Side-chain swaps in a nanobody against a stress responsive A/B barrel domain protein

The surface covered by the binder runs from the end of a helix, through a proline-containing loop, and onto a strand rich in charged residues. It belongs to a stress responsive A/B barrel domain protein from Pseudomonadota, and the binder is a nanobody. Nothing here rests on measurement; all structures and effects are predicted.

Target sequence: MMKHIVMFKRLAHVEHHAGREAELVAWMRRLDCEIPFIREWRVSANELDRPICWDYVLESSFDDRDAVERYLPHPKHVELIQALKTYFEWVACDYTVAN

Starting nanobody: EVQLVESGGGLVQAGGSLRLSCAASGSTVSINVMGWYRQAPGKQRVVVASIARSGDTYYSNSVKGRFTISRDNAKNTVYLQMNSLKPEDTAVYYCWLKARGFLQYWGQGTQVTVSS

Structure prediction before any mutation:
Amino acid sequence: MMKHIVMFKRLAHVEHHAGREAELVAWMRRLDCEIPFIREWRVSANELDRPICWDYVLESSFDDRDAVERYLPHPKHVELIQALKTYFEWVACDYTVAN
Amino acid sequence: EVQLVESGGGLVQAGGSLRLSCAASGSTVSINVMGWYRQAPGKQRVVVASIARSGDTYYSNSVKGRFTISRDNAKNTVYLQMNSLKPEDTAVYYCWLKARGFLQYWGQGTQVTVSS
């Protein structure tokens, strides 16, 4: 099983808007309903106000590396990325765990 | 409680067909991602086919063109139509339901044996 972990941070130069942010987060949370080979999917907001903390985390898992490589260019994922990049930056880590 | 009950497995000659059924209770097939996995002796459980809430499907390369996943929302049931069966398809087949977050449910499995 391959884990795909992504942390998101609001862009510093973008005016923060609670309604737009909520819509983007809700869209992220629904993506696993549109892509049939995602095993685990959870988006959580950061709760501790510390300088090192990011704003949201995606915790996801896939059967293997090939599933992640199909996910990355998936049309529904690409569509979401075009919207997310107007509001967030992100960093990712992909690693294998036992099933 | 969510339960998944597979049926339709058995012994079939190569080139034959089987239809697997997965009856769900305690959750609704139309609002979840549903799928079929299989496990051959001594191997890991691997995806065969899955269907998203939208109806979009995925098939592994080894079964694409031969197997079809479908669902009947009225019966709360998911099917796997398996055509042109090969000895390599011999495995225990598991129904899979992915709910929101990290919640996943598995059936007991049904044996499919393809003889040459």
């Amino acid at each position: 099983m391959m884990k795909h972990i992504v942390m998101f941070k609001r862009l510093a130069h973008v005016e923060h808007h609670a309604g737009r942010e909520a819509e983007l987060v809700a869209w992220m949370r629904r993506l696993d309903c549109e892509i049939p080979f995602i095993r685990e999917w959870r988006v959580s907001a950061n709760e501790l106000d510390r300088p090192i903390c990011w704003d949201y985390v995606l915790e996801s898992s896939f059967d293997d590396r090939d599933a992640v490589e199909r996910y990355l260019p998936h049309p529904k994922h690409v569509e979401l990325i075009q919207a997310l990049k107007t509001y967030f930056e992100w960093v990712a880590c992909d690693y294998t765990v036992a099933n | 409680e969510v339960q998944l009950v597979e049926s339709g497995g058995g012994l079939v000659q190569a080139g034959g067909s089987l239809r697997l059924s997965c009856a769900a209770s305690g959750s609704t097939v139309s609002i979840n991602v549903m799928g079929w996995y299989r496990q051959a002796p001594g191997k890991q459980r691997v995806v065969v086919a899955s269907i998203a809430r939208s109806g979009d499907t995925y098939y592994s390369n080894s079964v694409k063109g031969r197997f079809t996943i479908s669902r009947d929302n009225a019966k709360n049931t998911v099917y796997l139509q398996m055509n042109s069966l090969k000895p390599e398809d011999t495995a225990v087949y598991y129904c899979w339901l992915k709910a929101r977050g990290f919640l996943q449910y598995w059936g007991q499995g049904t044996q499919v044996t393809v003889s040459s």

Numbering is sequential along each chain, not by an antibody scheme. At the start, the binder's CDR2 lies over target residues Cys33 to Phe37, its CDR3 follows the target strand from Arg39 to Arg42, and its framework Tyr37 hydrogen-bonds to target Asp63. Each step alters the incumbent, the best design so far, and is compared with it.

The first swap is L103D in CDR3, where the leucine has no lasting contact with the target. The variant's predicted affinity rises above the incumbent's, and the swap is kept. The aspartate makes no lasting contact either, so the interface does not explain the gain.

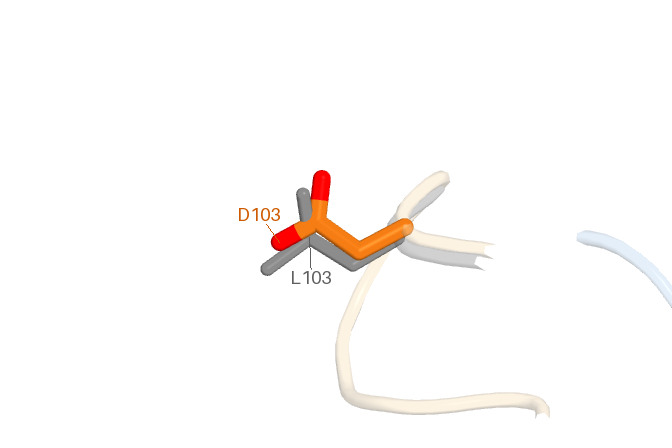
L103D, with no target residue near enough to draw; in close-ups the old side chain is gray, the new one orange and target residues blue. Dashes in these pictures mark polar contacts in a single prediction; the description keeps to bonds found in a majority of the models.

Next comes K98H. Binder Lys98, in CDR3, forms a salt bridge with target Asp32 and rests against Ile38 and Arg39. Checked in silico, the swap looks like a large downgrade. No reliable pose emerges, plausibly because histidine is too short and too weakly charged to keep the bridge.

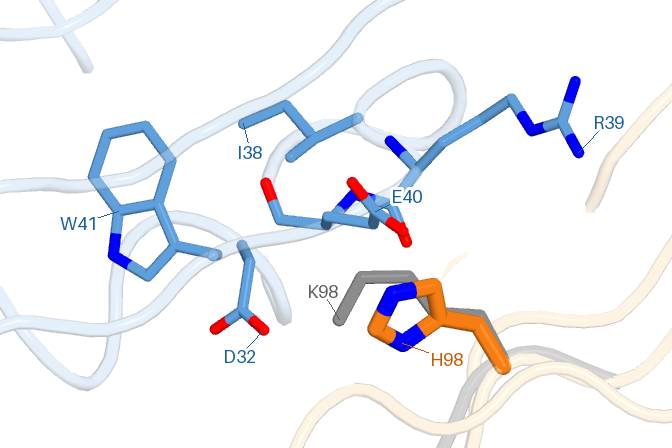
K98H laid onto the earlier pose, with target Asp32 and Ile38 to Trp41.

K98R replaces the same bridging lysine with another cation. If it is introduced, binding is predicted to weaken greatly. Arginine keeps the salt bridge and adds hydrogen bonds to the backbone of target Asp32 and Ile38, but binder Gln104 no longer leans on target Arg39. Charge alone seems insufficient, and the broader arginine tip may disturb its neighbours.

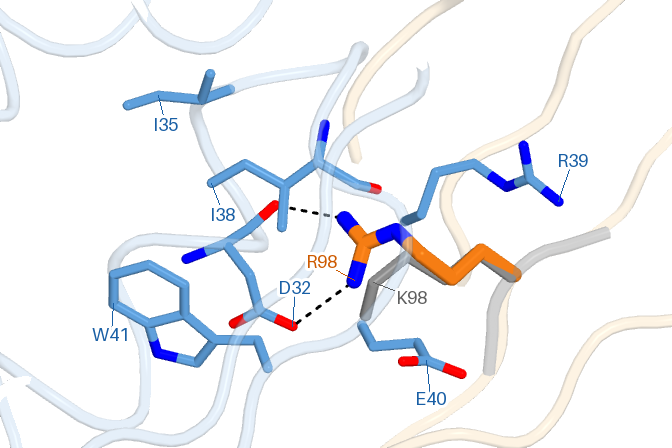
K98R with target Asp32, Ile35 and Ile38 to Trp41.

A52G and F102L arrive together. Binder Ala52, in CDR2, touches target Glu34 and Pro36, while Phe102, in CDR3, lies against target Glu40, Arg42 and Glu59. The variant's computed affinity is far lower than the incumbent's. The complex cannot be modelled with confidence; both swaps remove contact surface, and either could be responsible.

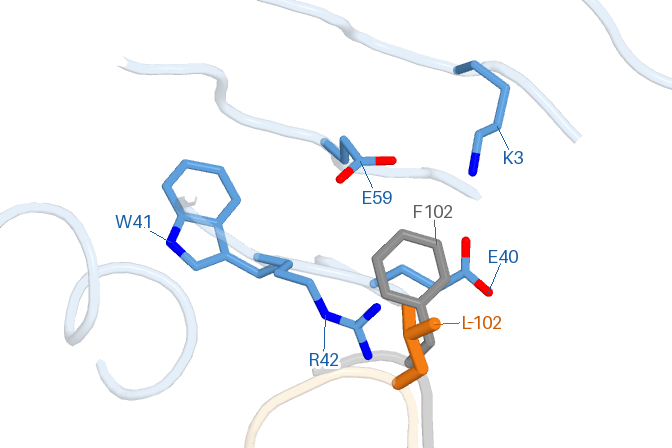
F102L with target Lys3, Glu40, Trp41, Arg42 and Glu59.

S54N alters a CDR2 serine that only grazes target Cys33 and Glu34. We would expect this variant to bind more weakly than the incumbent. Asparagine skims the same residues, leaving the loss unexplained.

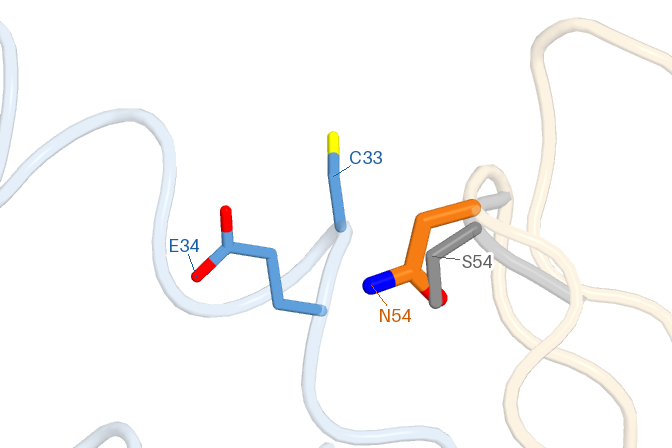
S54N with target Cys33 and Glu34.

The following step pairs S50R with T57R in CDR2. Ser50 sits against target Pro36 and hydrogen-bonds to its backbone, whereas Thr57 just brushes that proline. Predicted affinity sinks far below the incumbent's. No dependable pose is found. Long arginines may crowd the target loop, though their separate effects are unknown.

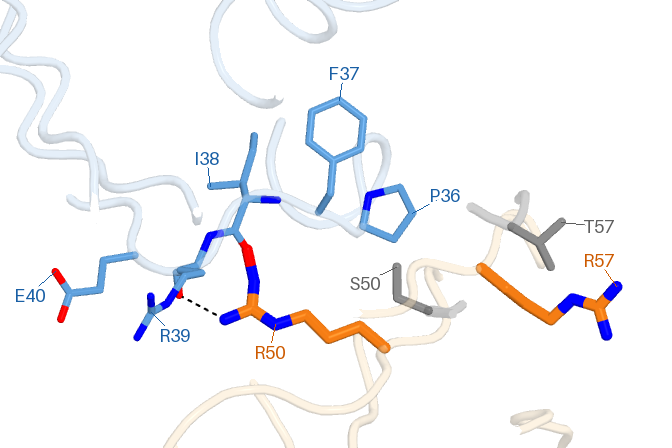
S50R and T57R with target Pro36 to Glu40.

A52L and F102Q revisit the alanine beside target Glu34 and Pro36 and the phenylalanine over Glu40, Arg42 and Glu59. In silico, the pair looks like a severe downgrade. Its placement is uncertain: leucine may be too bulky for the loop, glutamine may be a poor substitute for a flat ring, or both.

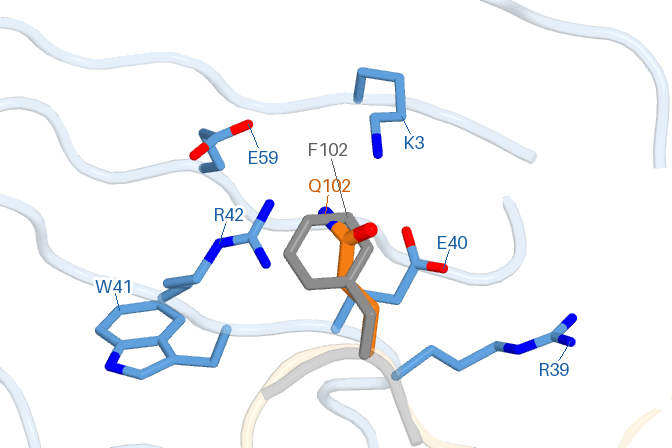
F102Q laid onto the earlier pose, with target Lys3, Arg39 to Arg42 and Glu59.

T28I changes a CDR1 threonine that makes no persistent target contact. With this swap, binding is predicted to improve, and the variant becomes the incumbent. Isoleucine also stays clear of the target, but binder Asn32 now hydrogen-bonds to target Asp32 and touches both it and Cys33. The swap may act indirectly, by adjusting how CDR1 sits.

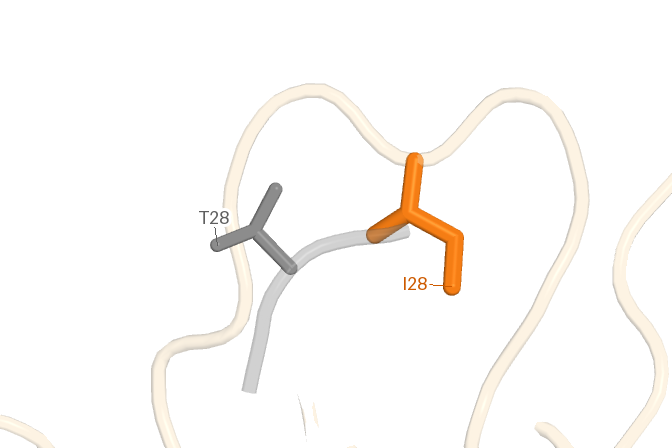
T28I, with the old binder laid onto the new pose and no target residue near enough to draw.

S54Y is then combined with K98R. By now binder Ser54 hydrogen-bonds to the backbone of target Cys33 and touches Glu34, while Lys98 bridges to target Asp32 and contacts Ile38, Arg39 and Glu40. Modelled affinity is much lower than the incumbent's. Tyrosine touches Cys33 without the hydrogen bonds, arginine keeps the bridge and bonds to the target backbone but loses Glu40, and binder Asn32 no longer rests on target Asp32. Since K98R fares badly alone, the tyrosine's share is unclear.

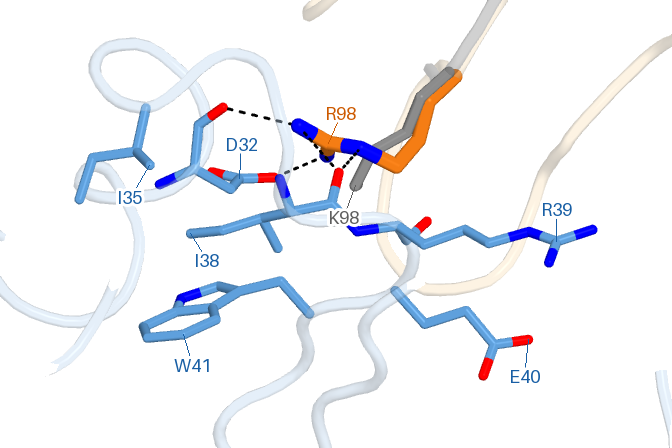
K98R with target Asp32, Ile35 and Ile38 to Trp41.

S50Y puts a ring in place of the serine bonded to the backbone of target Pro36. We would expect binding far weaker than the incumbent's. Tyrosine contacts Pro36 and Phe37 but forfeits the hydrogen bond. Binder Arg100 gains contacts with target Arg29, Asp32 and Cys33, while binder Asn32 loses target Asp32 and Ala52 loses Glu34. The bulk probably pushes the binder into a less favorable position.

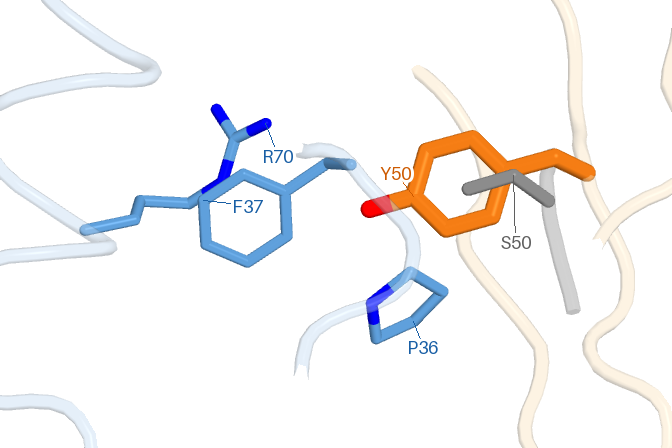
S50Y with target Pro36, Phe37 and Arg70.

Y58V concerns the CDR2 tyrosine that covers target Pro36, Phe37 and Arg70 and hydrogen-bonds to the arginine. Predicted affinity drops well beneath the incumbent's. Valine still meets Pro36 and Phe37 but loses Arg70 entirely, suggesting that the ring's reach matters.

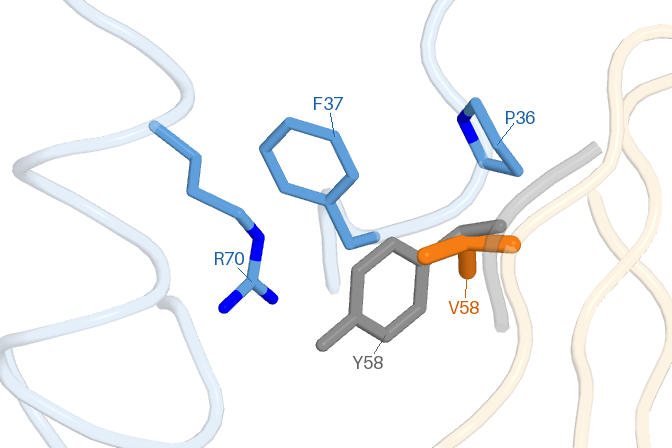
Y58V with target Pro36, Phe37 and Arg70.

K98L and G101N are tried jointly in CDR3. The lysine supplies the bridge to target Asp32, and the glycine forms a backbone-to-backbone hydrogen bond with target Trp41. Computationally, this looks like a major downgrade. No trustworthy pose results. Leucine cannot form a salt bridge, which may suffice as a cause, but the asparagine's effect is not isolated.

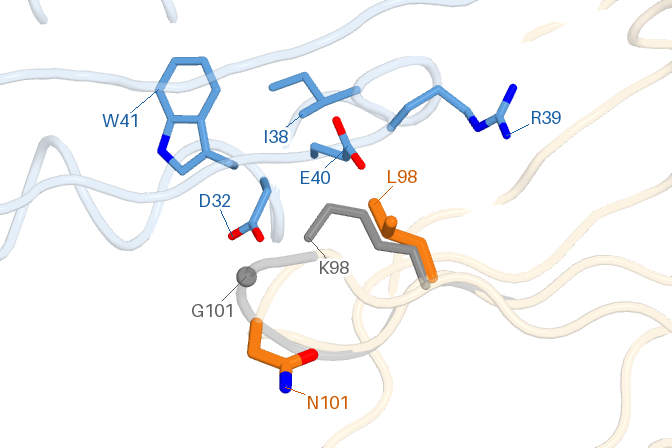
K98L and G101N laid onto the earlier pose, with target Asp32 and Ile38 to Trp41.

F102H alone changes the ring lying against target Glu40, Arg42 and Glu59. If it is made, binding is predicted to weaken sharply. The model finds no convincing arrangement. Together with the leucine and glutamine variants, this suggests a need for a broad, nonpolar ring, which can cover the hydrocarbon stems of charged side chains.

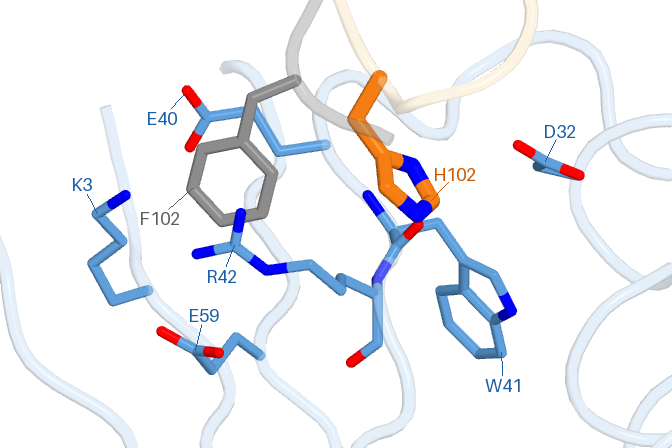
F102H laid onto the earlier pose, with target Lys3, Asp32, Glu40 to Arg42 and Glu59.

N32P replaces the CDR1 asparagine that hydrogen-bonds to target Asp32 and touches Cys33. The variant's computed affinity is about the same, and the incumbent stays. Proline touches both residues without the bond. Binder Asp56 gains a hydrogen bond to target His74 as Tyr58 loses its bond to Arg70, so the changes may offset one another.

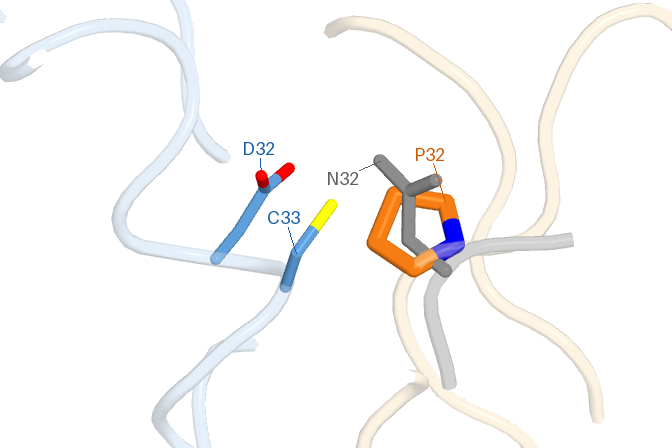
N32P with target Asp32 and Cys33.

K98E reverses the charge of the lysine paired with target Asp32. We would expect binding to be much weaker than the incumbent's. No credible pose appears, consistent with repulsion from target Asp32 and Glu40.

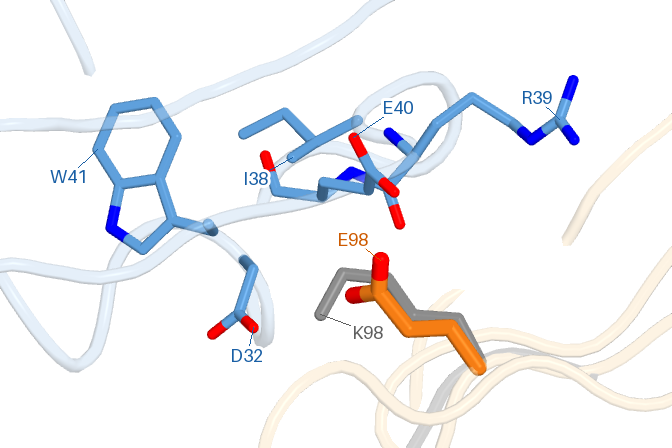
K98E laid onto the earlier pose, with target Asp32 and Ile38 to Trp41.

S50M accompanies D56S in CDR2. Ser50 bonds to the backbone of target Pro36, and Asp56 lightly touches target Glu34, Pro36 and His74. Predicted affinity falls below the incumbent's. Methionine meets Pro36 and Phe37 without a hydrogen bond, and the new serine bonds to the Glu34 backbone, while binder Ala52 loses Glu34 and Tyr58 loses Pro36. The decline is milder than with S50Y, perhaps because methionine is flexible or Ser56 compensates.

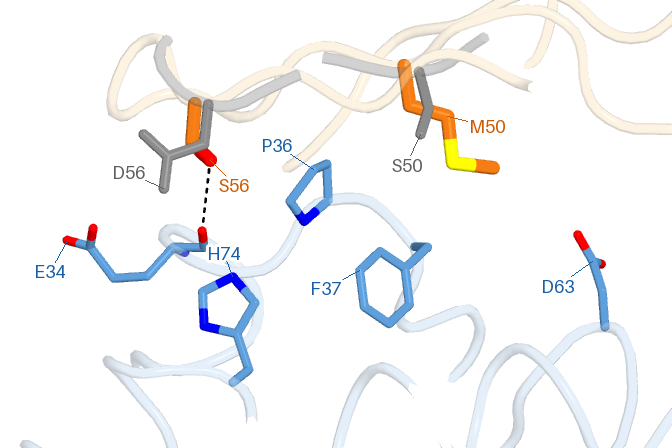
S50M and D56S with target Glu34, Pro36, Phe37, Asp63 and His74.

I51A is coupled with G101H. Ile51, in CDR2, scarcely reaches target Pro36, and Gly101 holds the backbone bond to target Trp41. In silico the pair looks like an upgrade, and both swaps are carried forward. Alanine remains marginal to the interface, while histidine preserves the bond and adds contact with target Arg42. That added surface may help, although neither swap is tested alone.

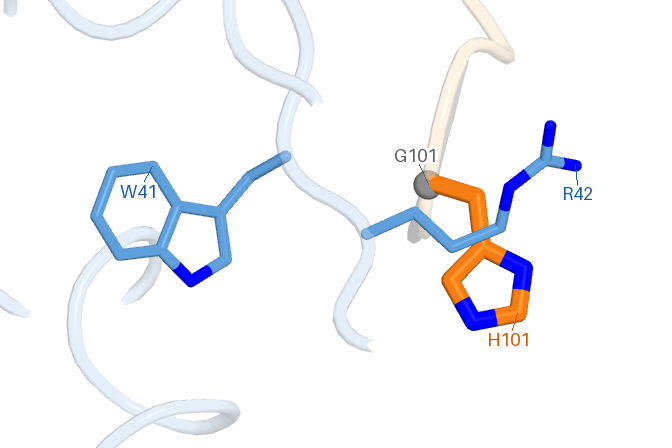
G101H with target Trp41 and Arg42.

S50D places a carboxylate where the serine bonds to the backbone of target Pro36. If it is introduced, binding is predicted to weaken markedly. The pose becomes unreliable, perhaps because aspartate cannot donate a hydrogen bond to a backbone carbonyl and is costly to bury.

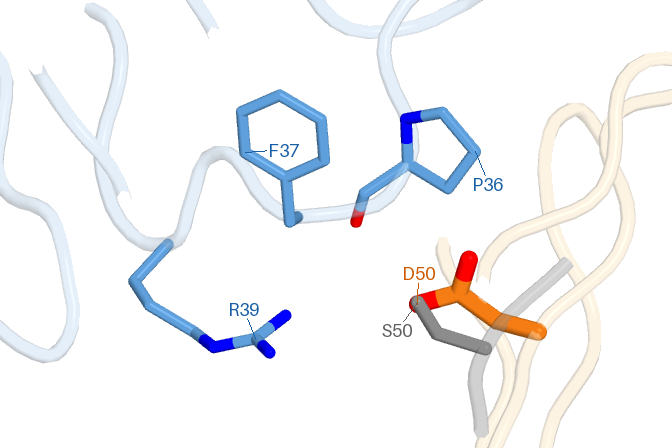
S50D with target Pro36, Phe37 and Arg39.

The best design overall carries L103D, T28I, I51A and G101H. Its interface is modelled with confidence, and it is predicted to bind far better than the start.

Final nanobody: EVQLVESGGGLVQAGGSLRLSCAASGSIVSINVMGWYRQAPGKQRVVVASAARSGDTYYSNSVKGRFTISRDNAKNTVYLQMNSLKPEDTAVYYCWLKARHFDQYWGQGTQVTVSS

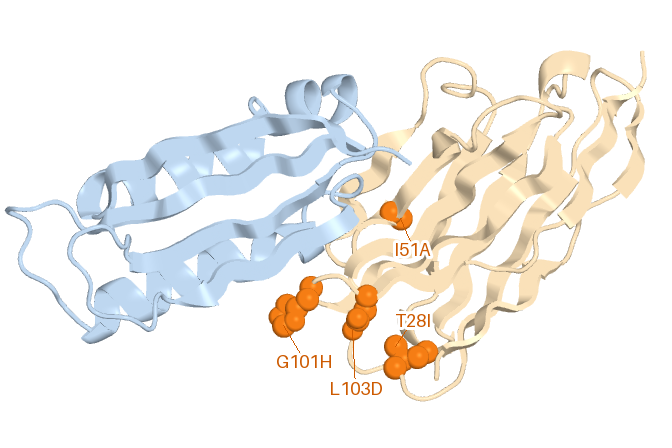
The whole final complex, with the target pale blue, the binder pale orange and side chains that differ from the start as orange spheres.

For this target, the predictions favor a binder that grips both the Pro36 loop and the adjoining strand. On the loop, they favor a small hydrogen-bond donor at binder position 50 and a tyrosine at 58 that reaches target Arg70. Toward the strand, they favor lysine specifically at 98, paired with target Asp32, and phenylalanine at 102 over target Glu40, Arg42 and Glu59. Histidine at 101 suits target Arg42 while keeping the backbone bond to Trp41. Binder Ala52 and Ser54 appear best retained, on less direct evidence, and the contacts of Val33, Tyr37, Trp96 and Gln104 persist but are untested by swaps.

The predictions disfavor bulk or charge at binder position 50, shortening at 58, and every replacement tried at 98 and 102, however conservative. They leave more freedom at the margins of the interface and just outside it, as at positions 28, 32 and 103.